# Mutations in a minibinder for phytoplasma Lon protease

The target is the proteolytic domain of Lon protease from Aster yellows witches'-broom phytoplasma.

Target sequence: KEKIGSTNGLAYTYFGGDLLPVEVTYYKGKGQLVLTGKLGEVLKESAYTALSFIKANCQNLGIDANIFAENDFHIHLPEAAIPKDGPSAGITIATSLVSAITQKYIKKGLGMTGEITLRGNILAIGGLKEKAIAANRSGLDTIFIPQENLKDIEDIPEEVRNKLNIIPVSNISDVFSQVFVV

Starting binder: DEEEVRIDFDEFFEIMEKYADKYDEFERRLRERDGDDEEELLEEYEEFRREFLEFFREEREEMEERRRR

All structures and binding effects described here are computed, not measured.

## The binder's strand and first helix

Round 1 changes binder Phe9 to Tyr. At the start of the first helix, Phe9 forms a backbone hydrogen bond with target Gly31 and nestles among Gln32, Leu33, Leu51, Phe68 and Phe73. The mutation is predicted to impair binding greatly, and no reliable bound structure emerges. This largely hydrophobic pocket probably has neither room nor a partner for the added hydroxyl.

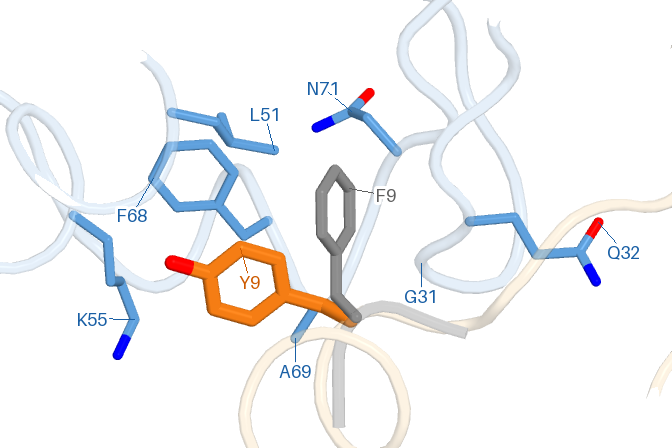
Phe9 to Tyr near target Gly31, Leu51 and Phe68, with the old side chain gray, the new one orange and target residues blue. Throughout, dashed lines are the polar contacts of just the one model drawn; the text follows the consensus of the predictions, so the two can differ.

Round 2 combines binder Val5 to Leu with Phe13 to Gln. Val5, in the strand, pairs its backbone with target Leu35 and touches Lys44, while Phe13 rests against target Leu51, Lys55 and Phe68. Together they are predicted to impair binding severely, leaving the placement uncertain. Glutamine gives up hydrophobic surface and leucine may suit the strand less well; either could be responsible.

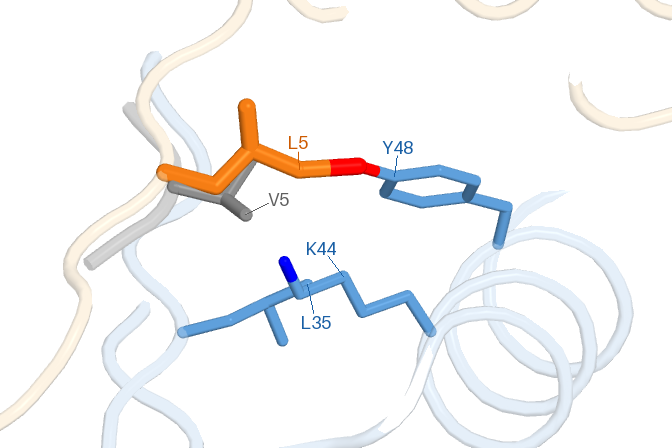
Val5 to Leu beside target Leu35, Lys44 and Tyr48.

Round 3 takes binder Glu27, a first-helix residue hydrogen-bonded to target Thr117 and Asn121, to Tyr. Predicted binding is about the same, and the parent stays. Tyrosine loses Thr117 but still hydrogen-bonds to Asn121 and lies against it, suggesting that a negative charge is dispensable here.

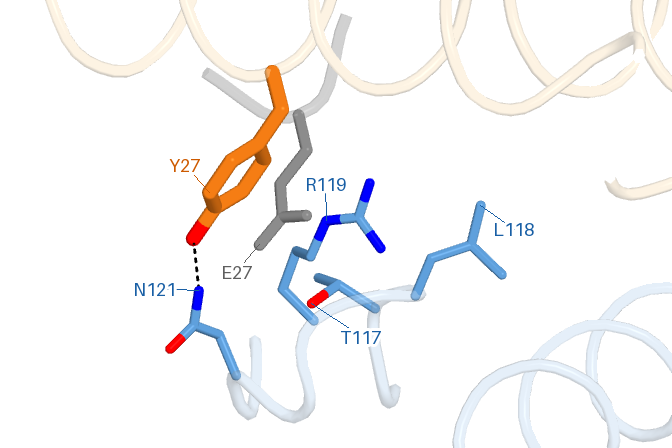
Glu27 to Tyr with target Thr117, Leu118, Arg119 and Asn121.

Round 4 mutates binder Phe9 to Lys and Arg67 to Asp. Phe9 occupies the pocket at target Leu51 and Phe68; Arg67, late in the second helix, has no lasting target contact. The pair is predicted to impair binding sharply, with no dependable pose. Burying a charge among hydrophobic side chains is the likelier cause, though the mutations are not separated.

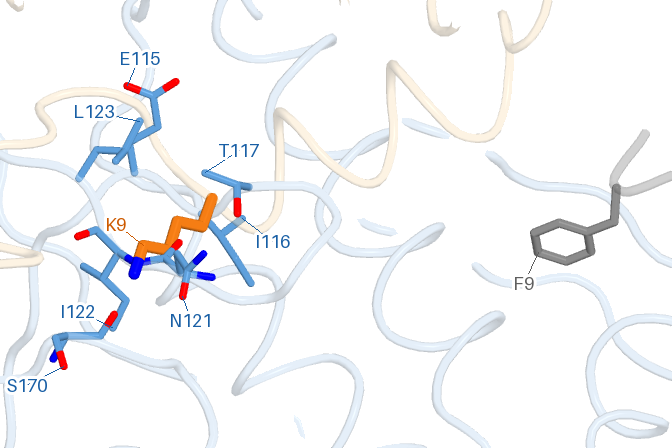
Phe9 to Lys, overlaid on the parent's pose, with target Glu115, Thr117, Asn121 and Leu123 drawn.

## The strand and its neighbors

Round 5 changes binder Asp8 to Tyr at the end of the strand, where the aspartate hydrogen-bonds to target Gln32. This is predicted to improve binding, and the variant becomes the parent. The ring lies against Gln32, and elsewhere binder Phe12 reaches target Leu33 while binder Arg33 gains a salt bridge to target Glu148. Broad ring contact may be worth more than an exposed hydrogen bond that competes with water.

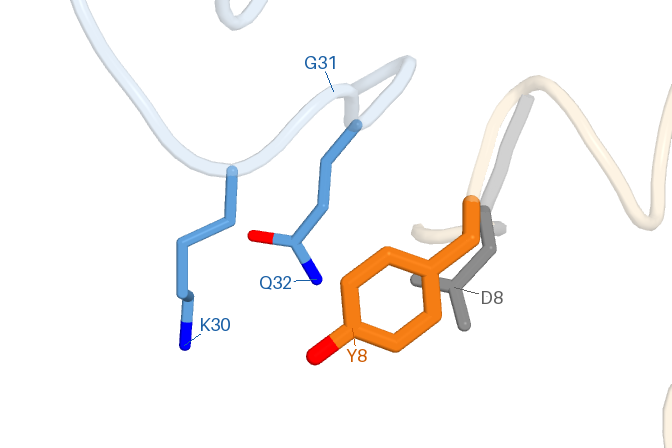
Asp8 to Tyr beside target Lys30, Gly31 and Gln32.

Round 6 pairs binder Phe9 to Leu, in the hydrophobic pocket, with Leu53 to Ile, where the second helix meets target Glu41 and Glu45. The combination is predicted to impair binding heavily, and the binder finds no convincing position. Leucine may underfill the pocket, but this round cannot apportion the loss.

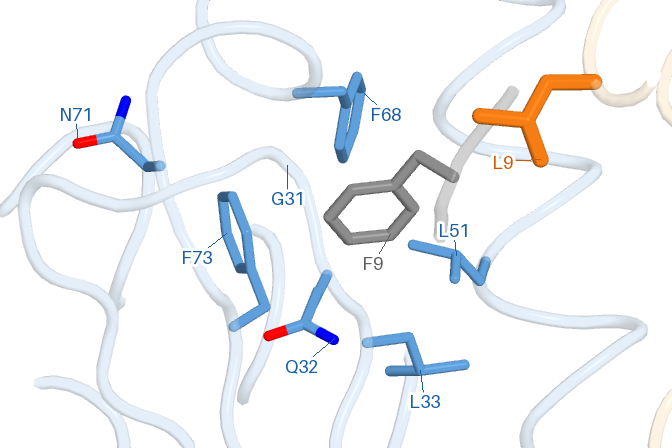
Phe9 to Leu amid target Leu33, Leu51, Phe68 and Phe73.

In round 7, binder Arg6 goes to Tyr. From the strand, the arginine hydrogen-bonds to target Gln32 and stretches along Val34. The change is predicted to impair binding greatly and yields no trustworthy complex. A rigid ring probably cannot reproduce both contacts of the long, flexible arginine.

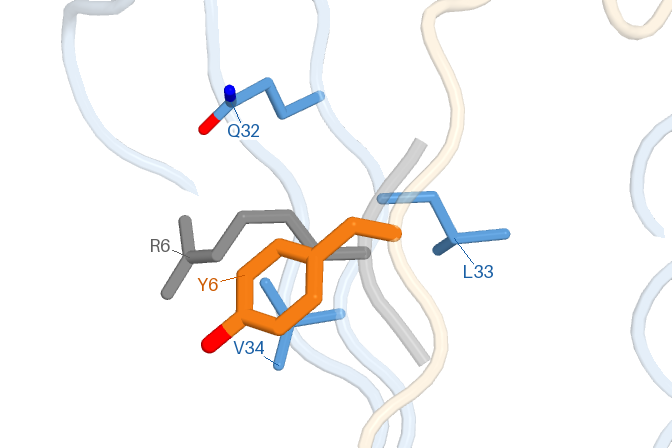
Arg6 to Tyr opposite target Gln32, Leu33 and Val34.

Round 8 mutates binder Glu2 to Val in the N-terminal loop, where the glutamate forms a salt bridge with target Lys44. Binding is predicted to be essentially unchanged, so the parent is kept. Valine touches target Gly37, and binder Glu3 takes over the salt bridge, also contacting target Leu39 and the Gly37 backbone. Binder Arg49 loses target Val42. The neighboring acid appears to compensate.

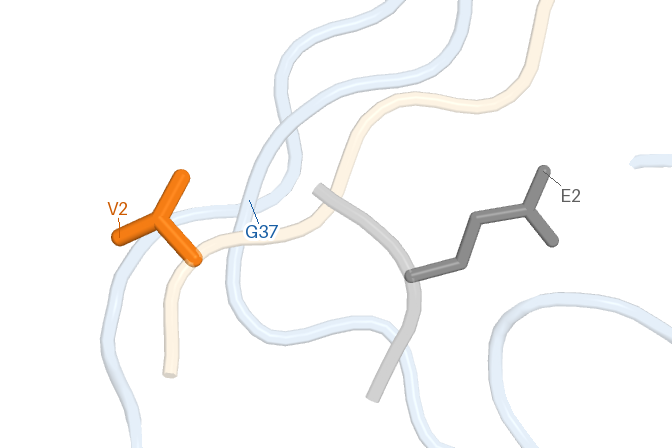
Glu2 to Val next to target Gly37.

Round 9 changes binder Glu4 to Asp and Phe9 to Pro. Glu4 lies on target Val34 and Thr36, just before the binder's strand, and Phe9 fills the pocket beyond it. These mutations are predicted to impair binding severely, with no credible docked structure. Proline lacks both an aromatic ring and a backbone NH, which could explain the loss, although the shorter aspartate may contribute.

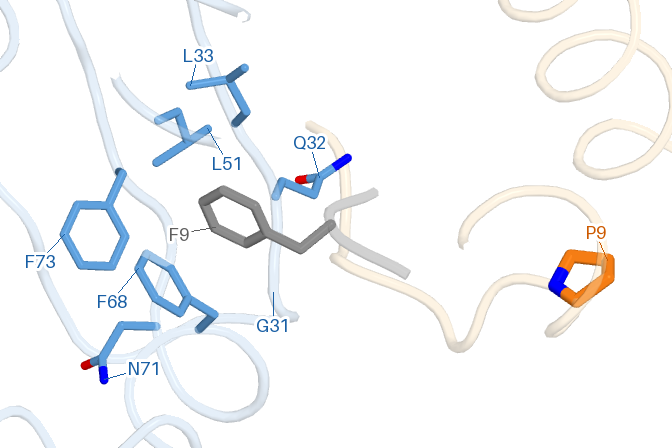
Phe9 to Pro near target Gly31, Leu33, Leu51 and Phe73.

## The binder's helices

Round 10 makes two second-helix mutations, binder Leu53 to Ile and Arg57 to Lys. Leu53 touches target Glu41 and Glu45, whereas Arg57 has no persistent partner. The pair is predicted to improve binding greatly and joins Tyr8 in the new parent. Ile53 keeps both contacts and adds target Val42, while Lys57 lies against Glu41 and forms a salt bridge with it. A closer hydrophobic fit and a complementary charge both plausibly suit this acidic helix, but their shares are unknown.

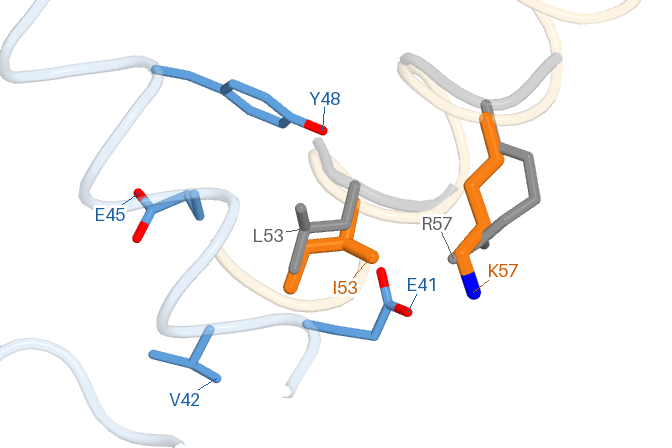
Leu53 to Ile and Arg57 to Lys facing target Glu41, Val42, Glu45 and Tyr48.

Round 11 combines binder Glu27 to Leu with Glu64 to Asn. Glu27 hydrogen-bonds to target Thr117 and Asn121; Glu64, in the second helix, makes no steady contact. The result is predicted to impair binding substantially. Leucine only grazes target Arg119, and Asn64 stays clear of the target. Binder Met16 and Arg49 gain contacts, but binder Tyr23 loses its close fit against target Glu45 and the Arg33 salt bridge disappears. Since tyrosine is tolerated at 27, the likely requirement is hydrogen bonding, though Asn64 is not tested alone.

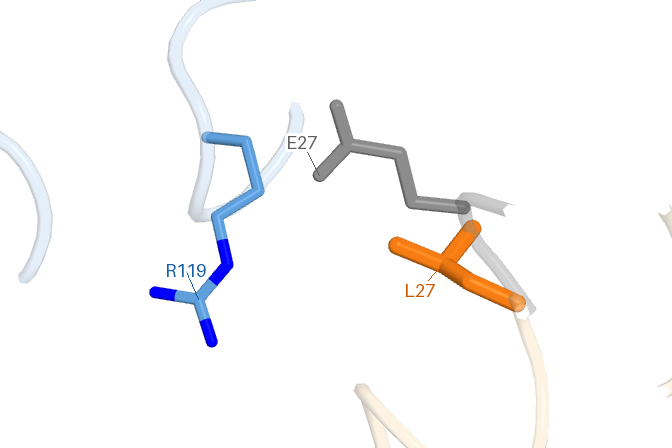
Glu27 to Leu near target Arg119.

Round 12 changes only binder Phe9 to Leu, in the pocket lined by target Leu33, Leu51, Phe68 and Phe73. It is predicted to impair binding by a wide margin. Leucine retains the Gly31 backbone bond and most pocket contacts but misses target Leu51. Binder Arg6, Phe12 and Tyr23 also lose contacts, while Met16 gains target Ser52. Hydrophobicity alone seems insufficient, and Leu9 could likewise account for round 6.

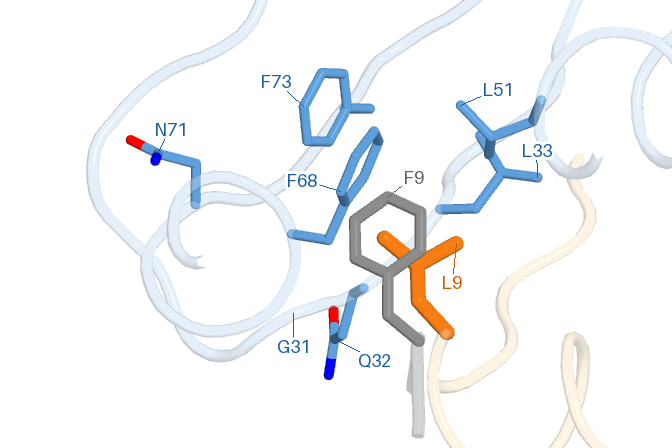
Phe9 to Leu surrounded by target Gln32, Leu33, Leu51, Phe68 and Phe73.

Round 13 mutates binder Tyr19 to Arg and Tyr23 to Phe, both in the first helix. Tyr19 has no regular target contact, while Tyr23 hydrogen-bonds to target Glu45 and touches Thr49 and Leu118. The two are predicted to impair binding strongly, and the pose becomes unreliable. Phe23 lacks the hydroxyl for that bond, but Arg19 could equally be the cause.

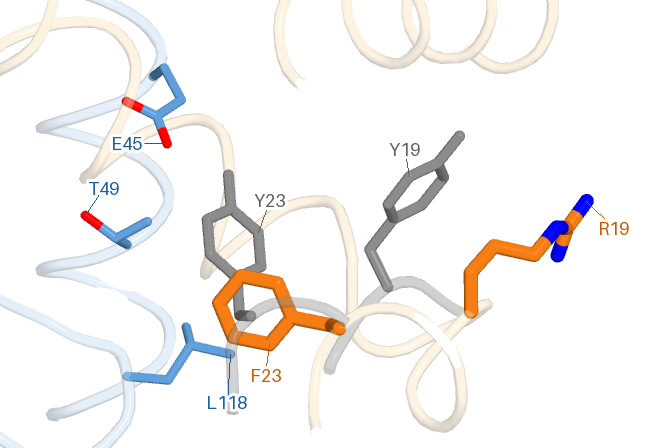
Tyr23 to Phe and Tyr19 to Arg, with target Glu45, Thr49 and Leu118.

Round 14 takes binder Glu38, early in the second helix and without a steady target partner, to Pro. Predicted binding hardly moves, and the parent stands. Proline makes no lasting contact either; binder Arg31 picks up target Asn121 as Arg33 loses target Glu148. The first turn of a helix often tolerates proline, which may explain the result.

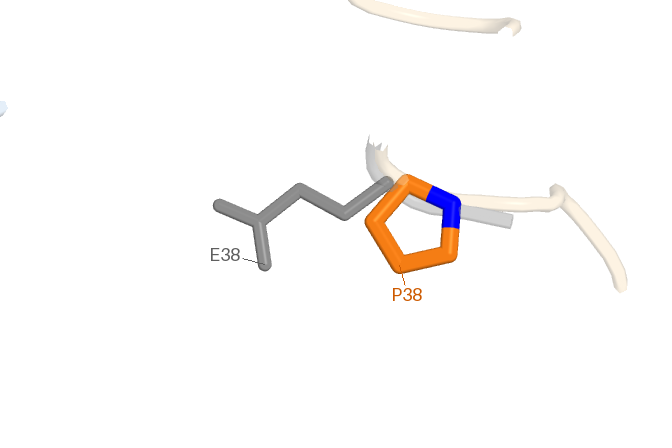
Glu38 to Pro, with no target residue close enough to draw.

Round 15 changes binder Tyr19 to Arg alone, at a position that does not consistently touch the target. The mutation is predicted to impair binding greatly, with no well-defined complex. Interface contacts do not explain this; Tyr19 may support the binder's own fold. Arg19 could therefore account for round 13, leaving the effect of Phe23 unknown.

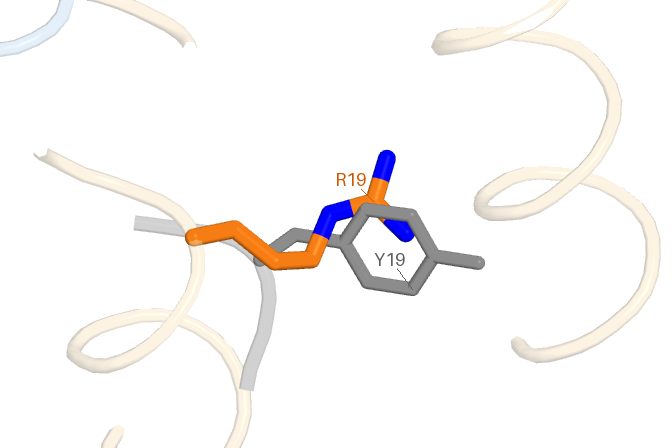
Tyr19 to Arg, with no target residue within drawing range.

## The whole interface

The best design is the round 10 parent, carrying Asp8 to Tyr, Leu53 to Ile and Arg57 to Lys. It is predicted to bind far better than the starting binder, with a confidently modelled interface.

Final binder: DEEEVRIYFDEFFEIMEKYADKYDEFERRLRERDGDDEEELLEEYEEFRREFIEFFKEEREEMEERRRR

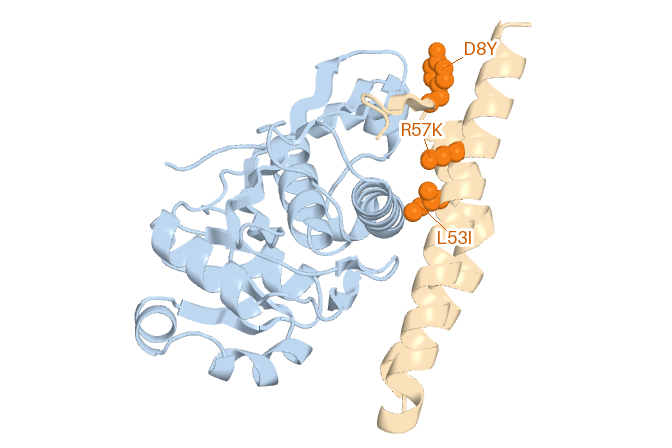
The final complex, with the target pale blue, the binder pale orange and side chains that differ from the start as orange spheres.

The predictions favor a binder strand whose Val5 and Ile7 pair with the backbone of target Leu35 and Leu33, with Arg6 and Tyr8 covering target Gln32. Next to it, the pocket at target Leu51, Phe68 and Phe73 prefers phenylalanine at binder position 9, accompanied by Phe12 and Phe13. Along the target's acidic helix, the predictions favor binder Ile53 at Val42 together with Lys57 at Glu41, while binder Tyr23 and Arg49 engage Glu45. Binder position 27 appears to need a side chain that hydrogen-bonds to target Asn121.

Binder positions 2 and 38 accept the substitutions tried. The predictions argue against smaller, polar or charged replacements for Phe9, against tyrosine at 6, and against arginine at 19, even though that position makes no steady contact with the target.